# Fitting a nanobody to a cyclophilin-like domain

The surface this nanobody covers on its target, a cyclophilin-like domain-containing protein, is made of strands and neighbouring loops. It mixes aromatic and aliphatic side chains with polar and charged ones.

Target sequence: MQRPALIPAAIPPAIRRLCTGAALVLLSGAAGAQAMPLKIRILVGEHTLHATLEDSAAARDFASLLPLSLVLEDYAATEKIAMLPRRLDVSAAPRASTPQPGDVSYYAPWGNLALFHKPFERSPGLVRLGRIEGGVAWLRQPGKLAVRLEAVPAAVP

Starting nanobody: QVQLQESGGGLVQAGGSLRLSCAASGRTSSIKIMGWFRQAPGKEREFVTAIFLSGGSTNYADSVKGRFTISRDNAKNTAYLQMNSLKPEDTAVYYCAGPTRPGYLTEDRFQYWGQGTQVTVSS

The two are predicted to dock like this:
Amino acid sequence: MQRPALIPAAIPPAIRRLCTGAALVLLSGAAGAQAMPLKIRILVGEHTLHATLEDSAAARDFASLLPLSLVLEDYAATEKIAMLPRRLDVSAAPRASTPQPGDVSYYAPWGNLALFHKPFERSPGLVRLGRIEGGVAWLRQPGKLAVRLEAVPAAVP
Amino acid sequence: QVQLQESGGGLVQAGGSLRLSCAASGRTSSIKIMGWFRQAPGKEREFVTAIFLSGGSTNYADSVKGRFTISRDNAKNTAYLQMNSLKPEDTAVYYCAGPTRPGYLTEDRFQYWGQGTQVTVSS
């Protein structure tokens, strides 16, 4: 009887296979050198809240989905979650992270966004995308929250 | 204390359809998401689709969008995977999976998995 292994969350492709083909690296499209940390708005009812995304490939991939309308649901006593419309490219992300209140994260095994309002233990497959600005009390209210996530253009201070 | 049991696999011709079922038993109130993964011979297990049991929100792998549909029957604690327009590359063992028990701060995110059901698509 085989036991299913834990989902091999976001095993990065063999990026460490770089010792070959140095002459072939001239084709690497290092897009995203201009990828600045992005600010996003979180619209909850009539309130506008903000978060800052990390300067990472996974965070930029998440930003490319915006704007999004989501219904956040309680998953645990620690977070609210919603499915994303597609999976993110987490090939360059760390294999795990330890959530803290305010984290905007992506759980790769299920393809969901996770907004943490309490800490939790180190979680394989959890990829931090950014941080909510201000407090997280708005996330702690039980039940579903309809939200809209929008990118804020970086050119405006 | 959650057990997942898949059914509905089998052999089907390319272009055909199959419907998989995943019945959950035990302490099913802890299950918020149910989903399907698959593993073809010699390949790593890959995500296929998932559904929130309370709200019905879904997520699909690009390779199955438009052909596969996940649904649920909460009264039976069962998720269904309707697979249409099947291709030989859909051949795999299909696993039902669910998240861990309801989250208290100390709980592990361990996933519950079924035993798997074989789907074989012949050309």
């Amino acid at each position: 009887m085989q036991r299913p292994a834990l989902i091999p969350a976001a095993i990065p492709p063999a990026i460490r296979r770089l010792c070959t083909g140095a002459a072939l690296v001239l084709l690497s499209g290092a897009a995203g050198a201009q990828a600045m940390p992005l600010k996003i708005r979180i619209l909850v009812g009539e309130h506008t809240l903000h978060a800052t995304l990390e300067d990472s490939a996974a965070a930029r991939d998440f930003a490319s989905l915006l704007p999004l309308s989501l219904v956040l649901e309680d998953y645990a006593a620690t977070e609210k979650i919603a499915m994303l419309p597609r999976r993110l490219d987490v090939s360059a992300a760390p294999r795990a992270s330890t959530p803290q209140p305010g984290d905007v994260s992506y759980y790769a095994p299920w393809g969901n966004l996770a907004l943490f309002h309490k800490p939790f233990e180190r979680s394989p497959g959890l990829v931090r995308l950014g941080r909510i600005e201000g407090g997280v009390a708005w996330l702690r209210q039980p039940g579903k929250l309809a939200v809209r996530l929008e990118a804020v253009p970086a050119a405006v201070p | 204390q959650v057990q997942l049991q898949e059914s509905g696999g089998g052999l089907v011709q390319a272009g055909g359809s199959l419907r998989l079922s995943c019945a959950a038993s035990g302490r099913t109130s802890s299950i918020k998401i149910m989903g399907w993964f698959r593993q073809a011979p010699g390949k790593e297990r890959e995500f296929v689709t998932a559904i929130f049991l309370s709200g019905g929100s879904t997520n699909y792998a690009d390779s199955v969008k438009g052909r596969f549909t996940i649904s649920r029957d909460n009264a039976k604690n069962t998720a269904y995977l309707q697979m249409n327009s099947l291709k030989p590359e859909d051949t795999a063992v299909y696993y039902c999976a669910g998240p861990t028990r309801p989250g208290y701060l100390t709980e592990d995110r361990f996933q519950y998995w079924g035993q798997g059901t074989q789907v074989t698509v012949s050309s």

Numbering runs sequentially along each chain, not by an antibody scheme; CDR1, CDR2 and CDR3 are the binding loops. All structures and binding effects here are computed predictions, with no experiments behind them. Each variant mutates the binder's current lead, initially the starting design, and is compared with it.

## Ile33Tyr/Pro99Leu

Problem: These CDR1 and CDR3 residues have no assignable partners, since the starting design has no reliable placement. Does Ile33Tyr/Pro99Leu leave binding intact?

Solution: No, it impairs predicted binding, so the starting design stays. The variant cannot be placed confidently either, leaving no contacts to explain why.

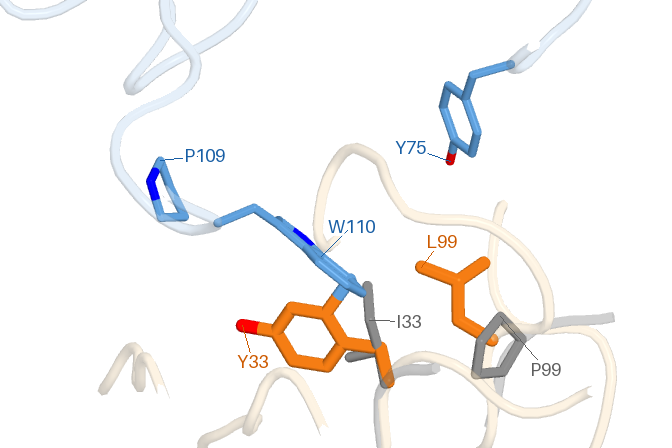
Ile33Tyr/Pro99Leu near target Tyr75, Pro109 and Trp110, with old side chains gray, new ones orange and target residues blue. The close-ups each come from a single predicted structure, whose polar contacts are dashed; only those that persist from model to model count as bonds in the text.

## Leu105Gly

Problem: Binder Leu105, in CDR3, likewise has no established partners. What does Leu105Gly do to binding?

Solution: It greatly strengthens predicted binding, and the variant becomes the current lead. A defined pose appears, with the Gly105 backbone hydrogen-bonded to target Tyr107. Shedding the side chain may let the loop bend or approach more closely.

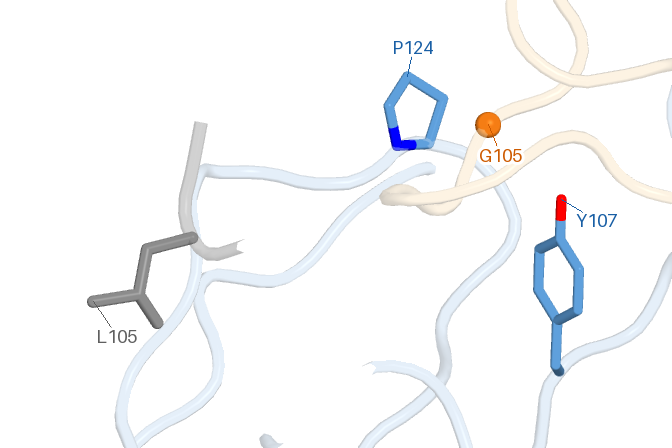
Leu105Gly beside target Tyr107 and Pro124.

## Asn59Leu

Problem: In CDR2, Asn59 rests against target Met83. Is Asn59Leu predicted to strengthen or weaken binding?

Solution: To weaken it sharply, so it is set aside. The binder loses its reliable placement. Leucine would seem a reasonable neighbour for methionine, and the contacts do not explain the loss in this background.

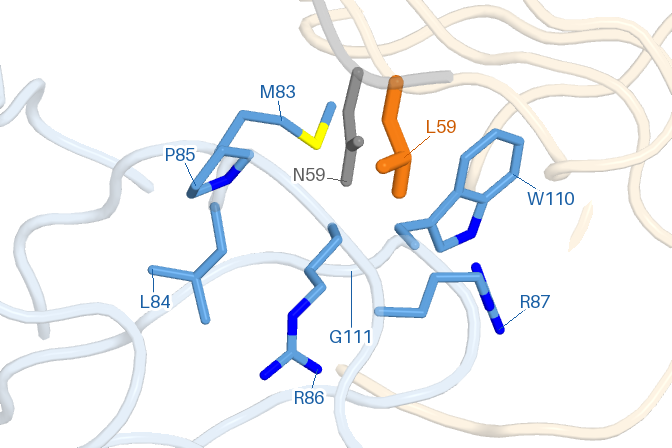
Asn59Leu near target Met83, Arg86, Arg87 and Gly111.

## Phe52Leu/Gly55Ser/Asp108Ser

Problem: In CDR2, Phe52 lies against target Ile81, Ala82 and Met83, while Gly55 grazes target Glu73. CDR3's Asp108 brushes target Arg3 and Pro4. Would Phe52Leu/Gly55Ser/Asp108Ser make the binder better?

Solution: Probably, yes, and all three mutations carry forward. Leu52 meets target Glu73, Ala82 and Met83, Ser55 hydrogen-bonds to that glutamate, and Ser108 has no lasting partner. Binder Pro102 gains target Phe120, while binder Thr100 loses its backbone hydrogen bond to target Tyr75. Pairing a hydroxyl with a carboxylate plausibly helps, but no single mutation can be credited.

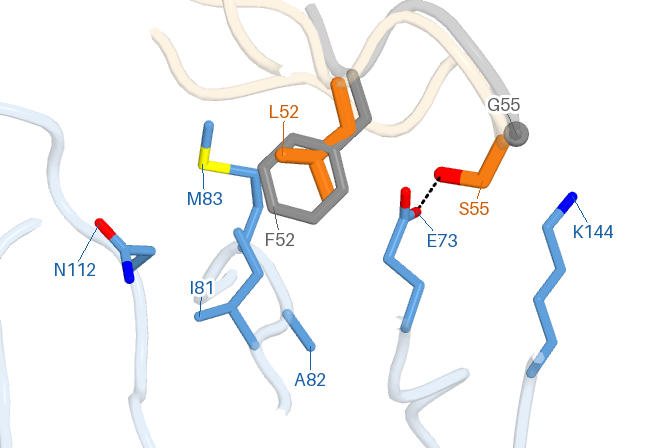
Phe52Leu/Gly55Ser near target Glu73, Ile81, Ala82 and Met83.

## Leu52Asp/Tyr104Phe/Phe110Tyr

Problem: Binder Leu52 touches target Glu73, Ala82 and Met83. CDR3's Tyr104 nestles among target Tyr75, Glu79, Tyr107, Phe116, Phe120 and Ser123, hydrogen-bonding to the glutamate; binder Phe110 meets target Pro124. True or false: Leu52Asp/Tyr104Phe/Phe110Tyr changes binding very little.

Solution: False; predicted binding deteriorates badly, and the current lead stands. No dependable pose remains. Aspartate may repel target Glu73, and phenylalanine lacks tyrosine's hydrogen-bonding hydroxyl, but the effects cannot be separated.

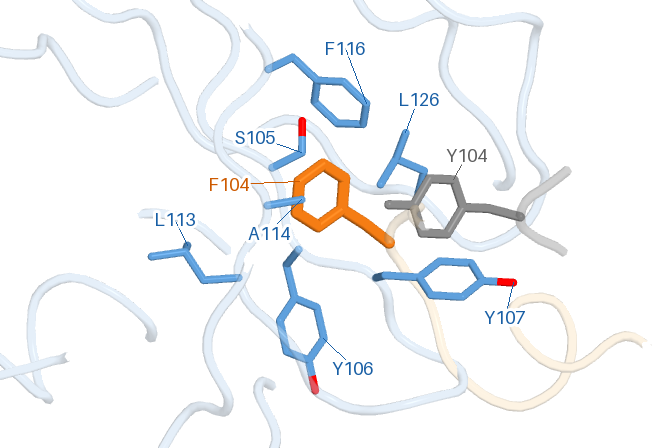
Tyr104Phe among target Tyr107, Ala114, Phe116 and Leu126.

## Arg109Tyr

Problem: CDR3's Arg109 has no consistent target partner. Does Arg109Tyr leave binding intact?

Solution: No, modelled binding suffers, so arginine stays. Tyr109 reaches target Pro124, but binder Pro102 leaves target Phe120 and binder Gly105 loses its hydrogen bond to target Tyr107. The new contact may pull the loop away from more useful ones.

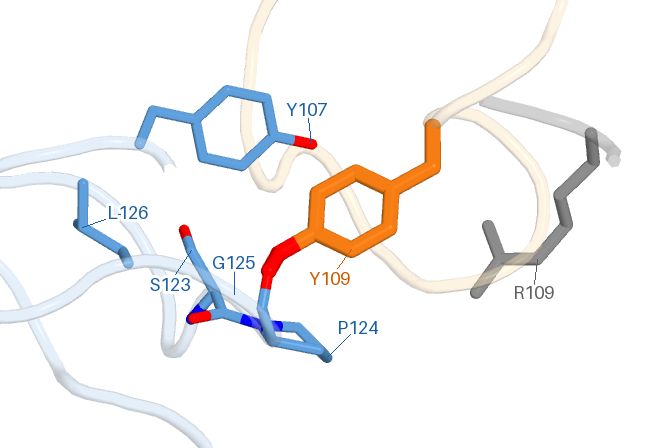
Arg109Tyr near target Tyr107, Ser123 and Pro124.

## Ser55Tyr

Problem: CDR2's Ser55 hydrogen-bonds to target Glu73. What does Ser55Tyr do to binding?

Solution: It greatly weakens predicted binding, and serine is kept. The binder's placement becomes uncertain. Both residues offer a hydroxyl, but tyrosine carries it on a long ring that probably does not fit here.

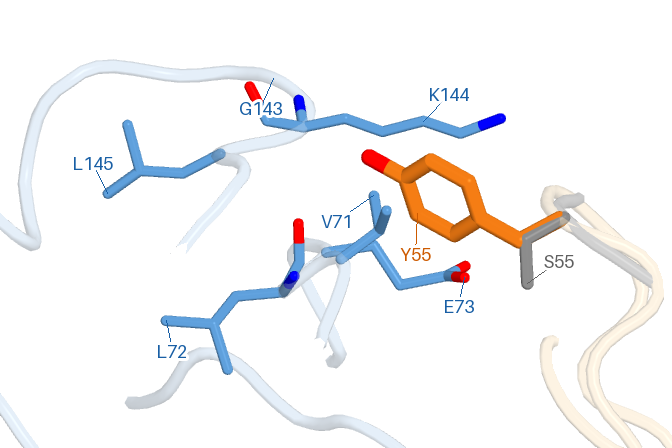
Ser55Tyr near target Val71, Glu73 and Lys144.

## Ser57Val/Arg101Met/Tyr104Lys

Problem: CDR2's Ser57 touches target Met83. CDR3's Arg101 lies along target Tyr75 and Ala76 and forms a salt bridge with target Glu79, while binder Tyr104 occupies the target's aromatic cluster. Is Ser57Val/Arg101Met/Tyr104Lys predicted to strengthen or weaken binding?

Solution: To weaken it severely; none is retained. Val57 keeps its neighbour, Met101 keeps target Tyr75 without the salt bridge, and Lys104 only skims target Phe120 and Glu121. Binder Leu52 loses target Ala82 and Met83, and binder Ser54 switches its hydrogen bond from target Lys144 to Glu73. Losing the aromatic ring is a likely contributor, though it is not isolated.

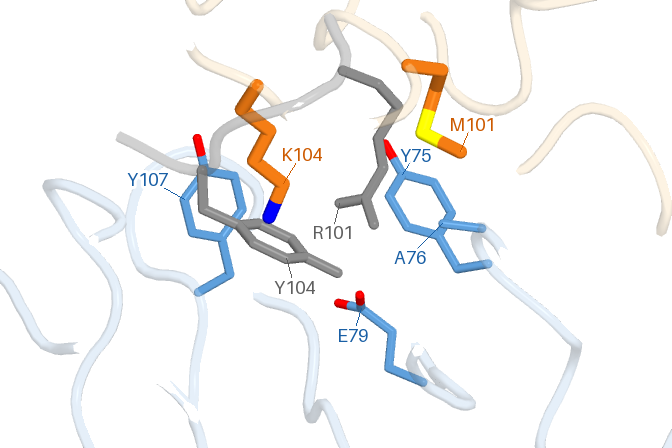
Arg101Met/Tyr104Lys near target Tyr75, Ala76, Glu79 and Tyr107.

## Leu52Met

Problem: CDR2's Leu52 sits against target Glu73, Ala82 and Met83. Would Leu52Met make the binder better?

Solution: Probably not; predicted binding looks unchanged, and leucine stays. Methionine keeps those partners and adds target Ile81. Binder Ser54 leaves target Lys144 and replaces binder Ser55 in bonding to target Glu73. Either flexible hydrophobic side chain seems to suit this patch.

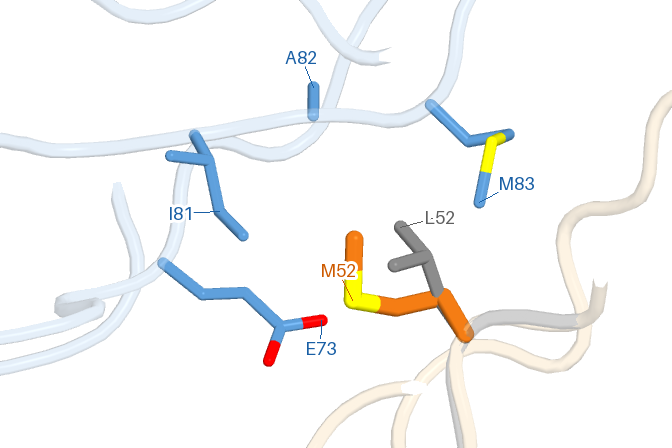
Leu52Met beside target Glu73, Ile81, Ala82 and Met83.

## Ile33Val/Gly98Asp

Problem: CDR1's Ile33 contacts target Tyr75, Ile81 and Trp110, and CDR3's Gly98 just reaches that tryptophan. True or false: Ile33Val/Gly98Asp changes binding very little.

Solution: False; computed binding falls steeply, and both are dropped. Val33 holds only the tryptophan, which Asp98 still merely grazes. Binder Leu52 loses target Glu73 and Ala82, amid other shifts. Reduced hydrophobic coverage, an awkwardly placed charge, or both may be responsible.

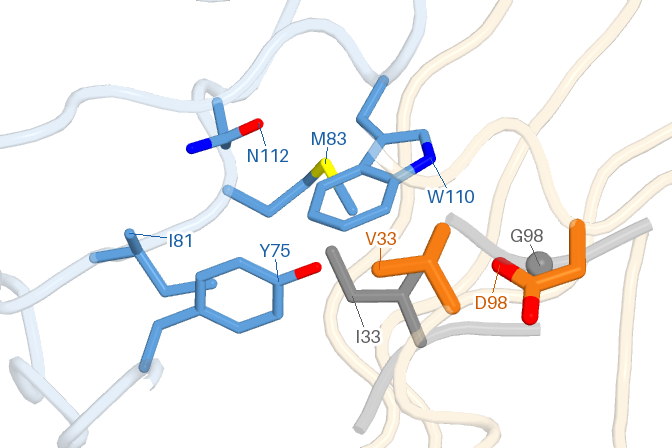
Ile33Val/Gly98Asp near target Tyr75, Ile81 and Trp110.

## Pro102Leu

Problem: CDR3's Pro102 leans on target Phe120. Does Pro102Leu leave binding intact?

Solution: Yes, predicted binding is essentially untouched, and the current lead stays. Leucine only brushes target Phe120 and Glu121, while binder Thr100 regains its backbone hydrogen bond to target Tyr75. The changes may offset each other.

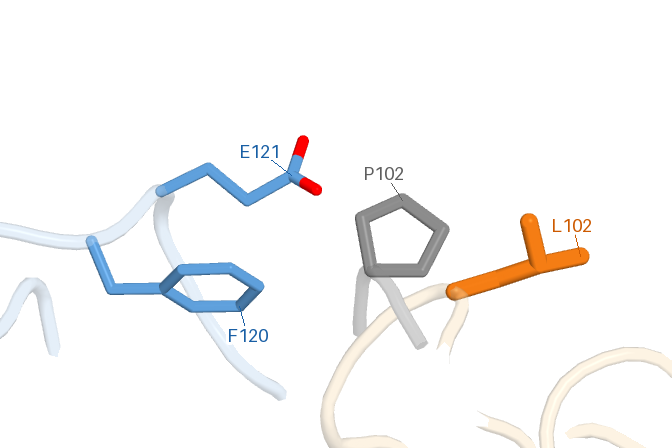
Pro102Leu beside target Phe120 and Glu121.

## Pro99Gly/Tyr104Arg

Problem: In CDR3, Pro99 presses against target Tyr75 and Trp110, and Tyr104 sits in the target's aromatic cluster. What does Pro99Gly/Tyr104Arg do to binding?

Solution: It weakens modelled binding drastically and is discarded. No trustworthy pose emerges. Glycine may loosen the loop and give up packing, while arginine brings charge into largely nonpolar surroundings; either could matter.

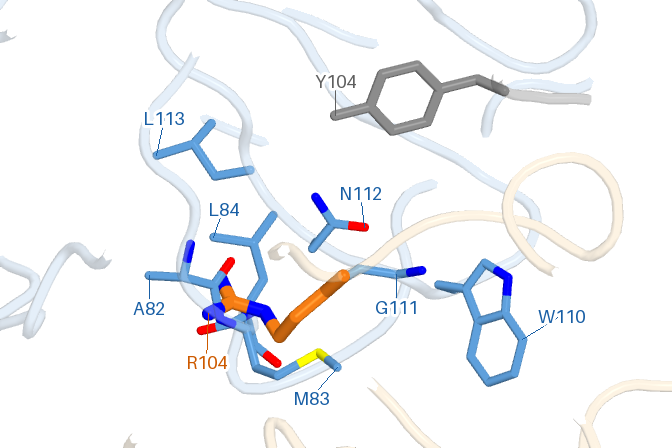
Tyr104Arg with target Met83, Trp110 and Asn112.

## Leu52Phe/Pro99Ser

Problem: Binder Leu52 covers target Glu73, Ala82 and Met83; binder Pro99 meets target Tyr75 and Trp110. Is Leu52Phe/Pro99Ser predicted to strengthen or weaken binding?

Solution: To weaken it greatly, so neither is kept. The binder cannot be placed reliably. Since an earlier lead holds a defined pose with Phe52, suspicion falls more on losing proline's rigid, nonpolar ring, though this remains an inference.

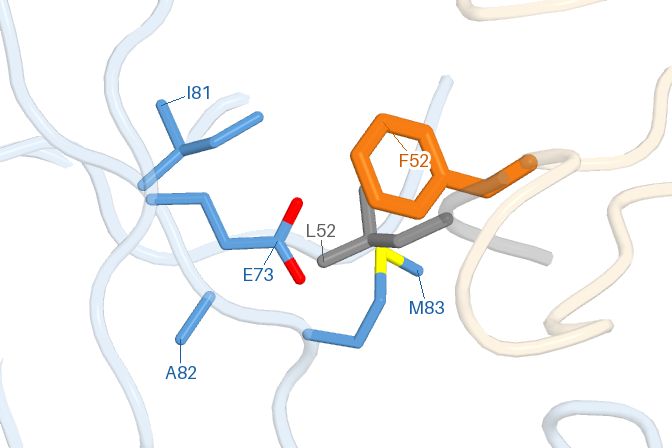
Leu52Phe beside target Glu73, Ile81, Ala82 and Met83.

## Leu52Phe/Pro99Ser/Arg101Gly

Problem: The same pair now comes with a mutation of binder Arg101, which touches target Tyr75 and Ala76 and pairs with target Glu79. Would Leu52Phe/Pro99Ser/Arg101Gly make the binder better?

Solution: Probably not; it looks far worse than the current lead, which stays. Again the pose is unresolved. The pair already does badly alone, so this says little about arginine.

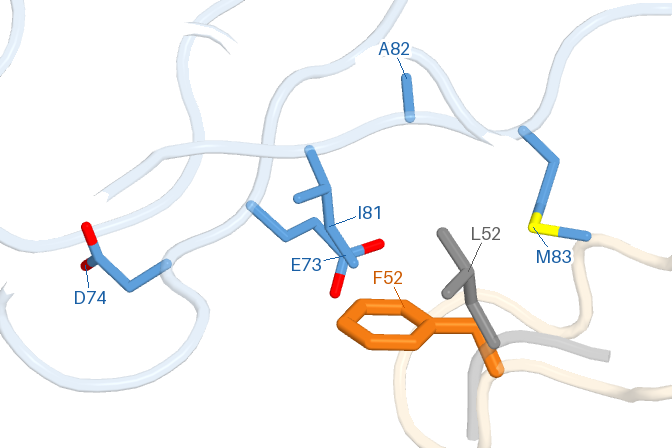
Leu52Phe near target Glu73, Asp74, Ile81 and Met83.

## Ala97Val

Problem: At the base of CDR3, Ala97 abuts target Trp110. True or false: Ala97Val changes binding very little.

Solution: False; predicted binding deteriorates, and alanine stays. Valine still touches the tryptophan, but binder Gln111 loses its hydrogen bond to it. Binder Leu52 and Tyr104 lose target Ala82 and Phe116, respectively. Extra bulk probably nudges a snug interface apart.

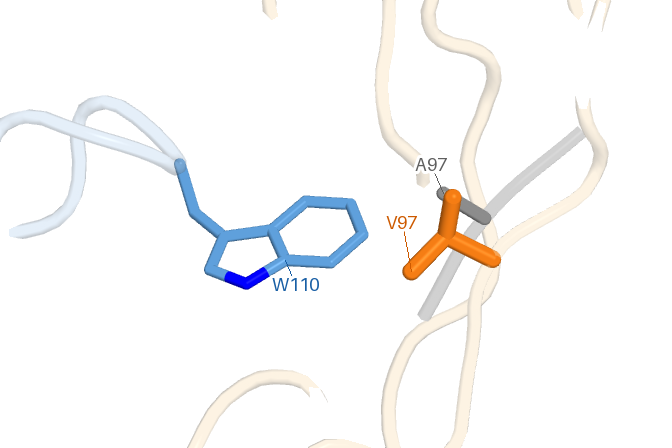
Ala97Val beside target Trp110.

## Asn59Arg

Problem: In the current lead, CDR2's Asn59 hydrogen-bonds to the backbone of target Gly111. Does Asn59Arg leave binding intact?

Solution: No, it severely impairs predicted binding and is rejected. No convincing pose survives. A long, positive side chain may be crowded or repelled near target Arg86 and Arg87.

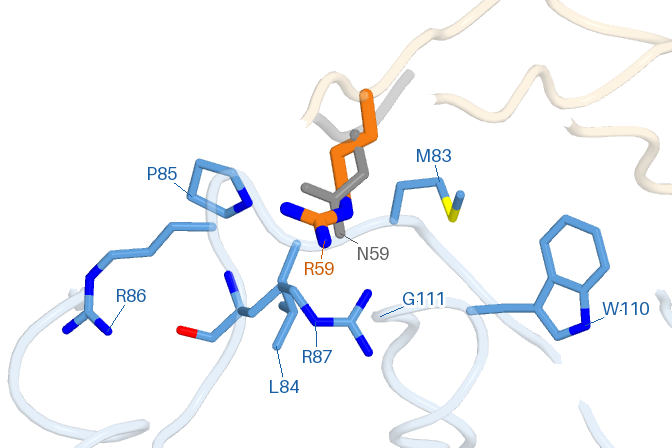
Asn59Arg near target Arg86, Arg87 and Gly111.

## Arg101Lys

Problem: CDR3's Arg101 contacts target Tyr75 and Ala76 and makes the salt bridge to target Glu79. What does Arg101Lys do to binding?

Solution: Nothing notable; predicted binding holds steady, and arginine remains. Lysine makes only glancing contact with target Tyr75 and Ala76, and the salt bridge is gone. That bridge therefore seems dispensable, at least while the positive charge is preserved.

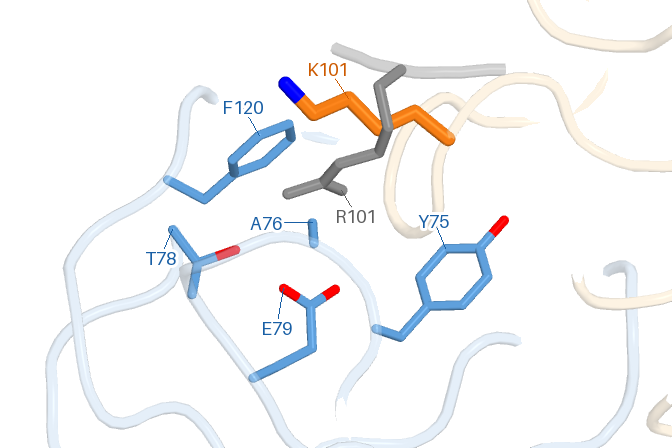
Arg101Lys near target Tyr75, Ala76 and Glu79.

## Asn59Leu/Pro102Tyr

Problem: Binder Asn59 bonds to the backbone of target Gly111, and binder Pro102 rests on target Phe120. Is Asn59Leu/Pro102Tyr predicted to strengthen or weaken binding?

Solution: To strengthen it, and both carry forward. Leu59 lies against target Arg86, Arg87 and Gly111, while Tyr102 only grazes target Phe120. Binder Thr100 regains its backbone bond to target Tyr75; binder Leu52 and Ser57 lose target Ala82 and Met83, respectively. Leucine may suit the arginines' hydrocarbon stems, yet it does badly in the earlier lead. Its effect apparently depends on Pro102Tyr, the intervening mutations, or both.

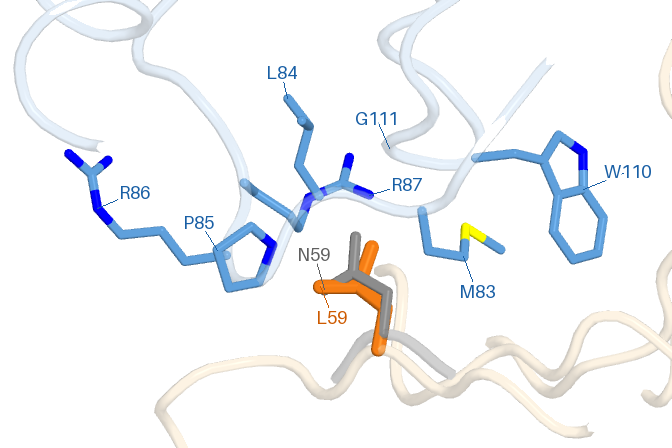
Asn59Leu beside target Met83, Arg86, Arg87 and Gly111.

## What this target wants from a binder

The best design overall carries Phe52Leu/Gly55Ser/Asn59Leu/Pro102Tyr/Leu105Gly/Asp108Ser. It is predicted to bind far better than the start, with moderate confidence in its modelled interface.

Final sequence: QVQLQESGGGLVQAGGSLRLSCAASGRTSSIKIMGWFRQAPGKEREFVTAILLSSGSTLYADSVKGRFTISRDNAKNTAYLQMNSLKPEDTAVYYCAGPTRYGYGTESRFQYWGQGTQVTVSS

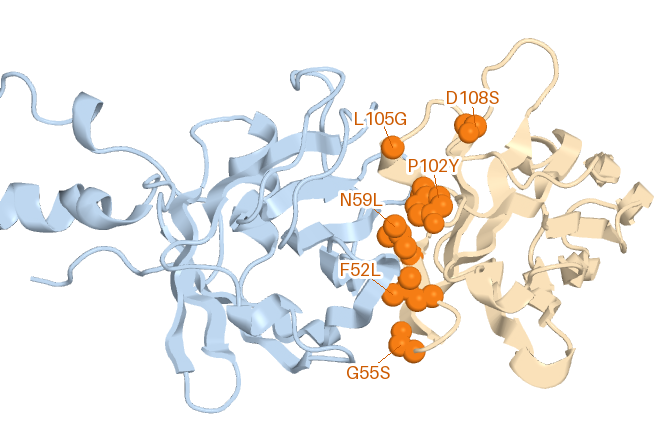
The whole final complex, target pale blue and binder pale orange, with side chains that differ from the start as orange spheres.

The predictions favor close packing around the target's aromatic residues. Binder Ile33 and Pro99 span target Tyr75 and Trp110, and binder Phe37, Ala50 and a suitably small Ala97 also meet that tryptophan. Binder Tyr104 lies among target Tyr75, Glu79, Tyr107, Ala114, Phe116, Phe120 and Leu126, now hydrogen-bonding to target Asn112. Beside it, glycine at binder position 105 gives the clearest gain from a single mutation.

In CDR2, they favor leucine or methionine at 52, a small hydrogen-bonding residue at 55 facing target Glu73, and leucine at 59 only in the right background. CDR3 tolerates lysine at 101 and some variety at 102.

They argue against bulk at binder positions 55 and 97, arginine at 59 and tyrosine at 109. Replacing binder Ile33, Pro99 or Tyr104, or placing aspartate at 52 or 98, also looks risky, although that evidence comes only from combined mutations.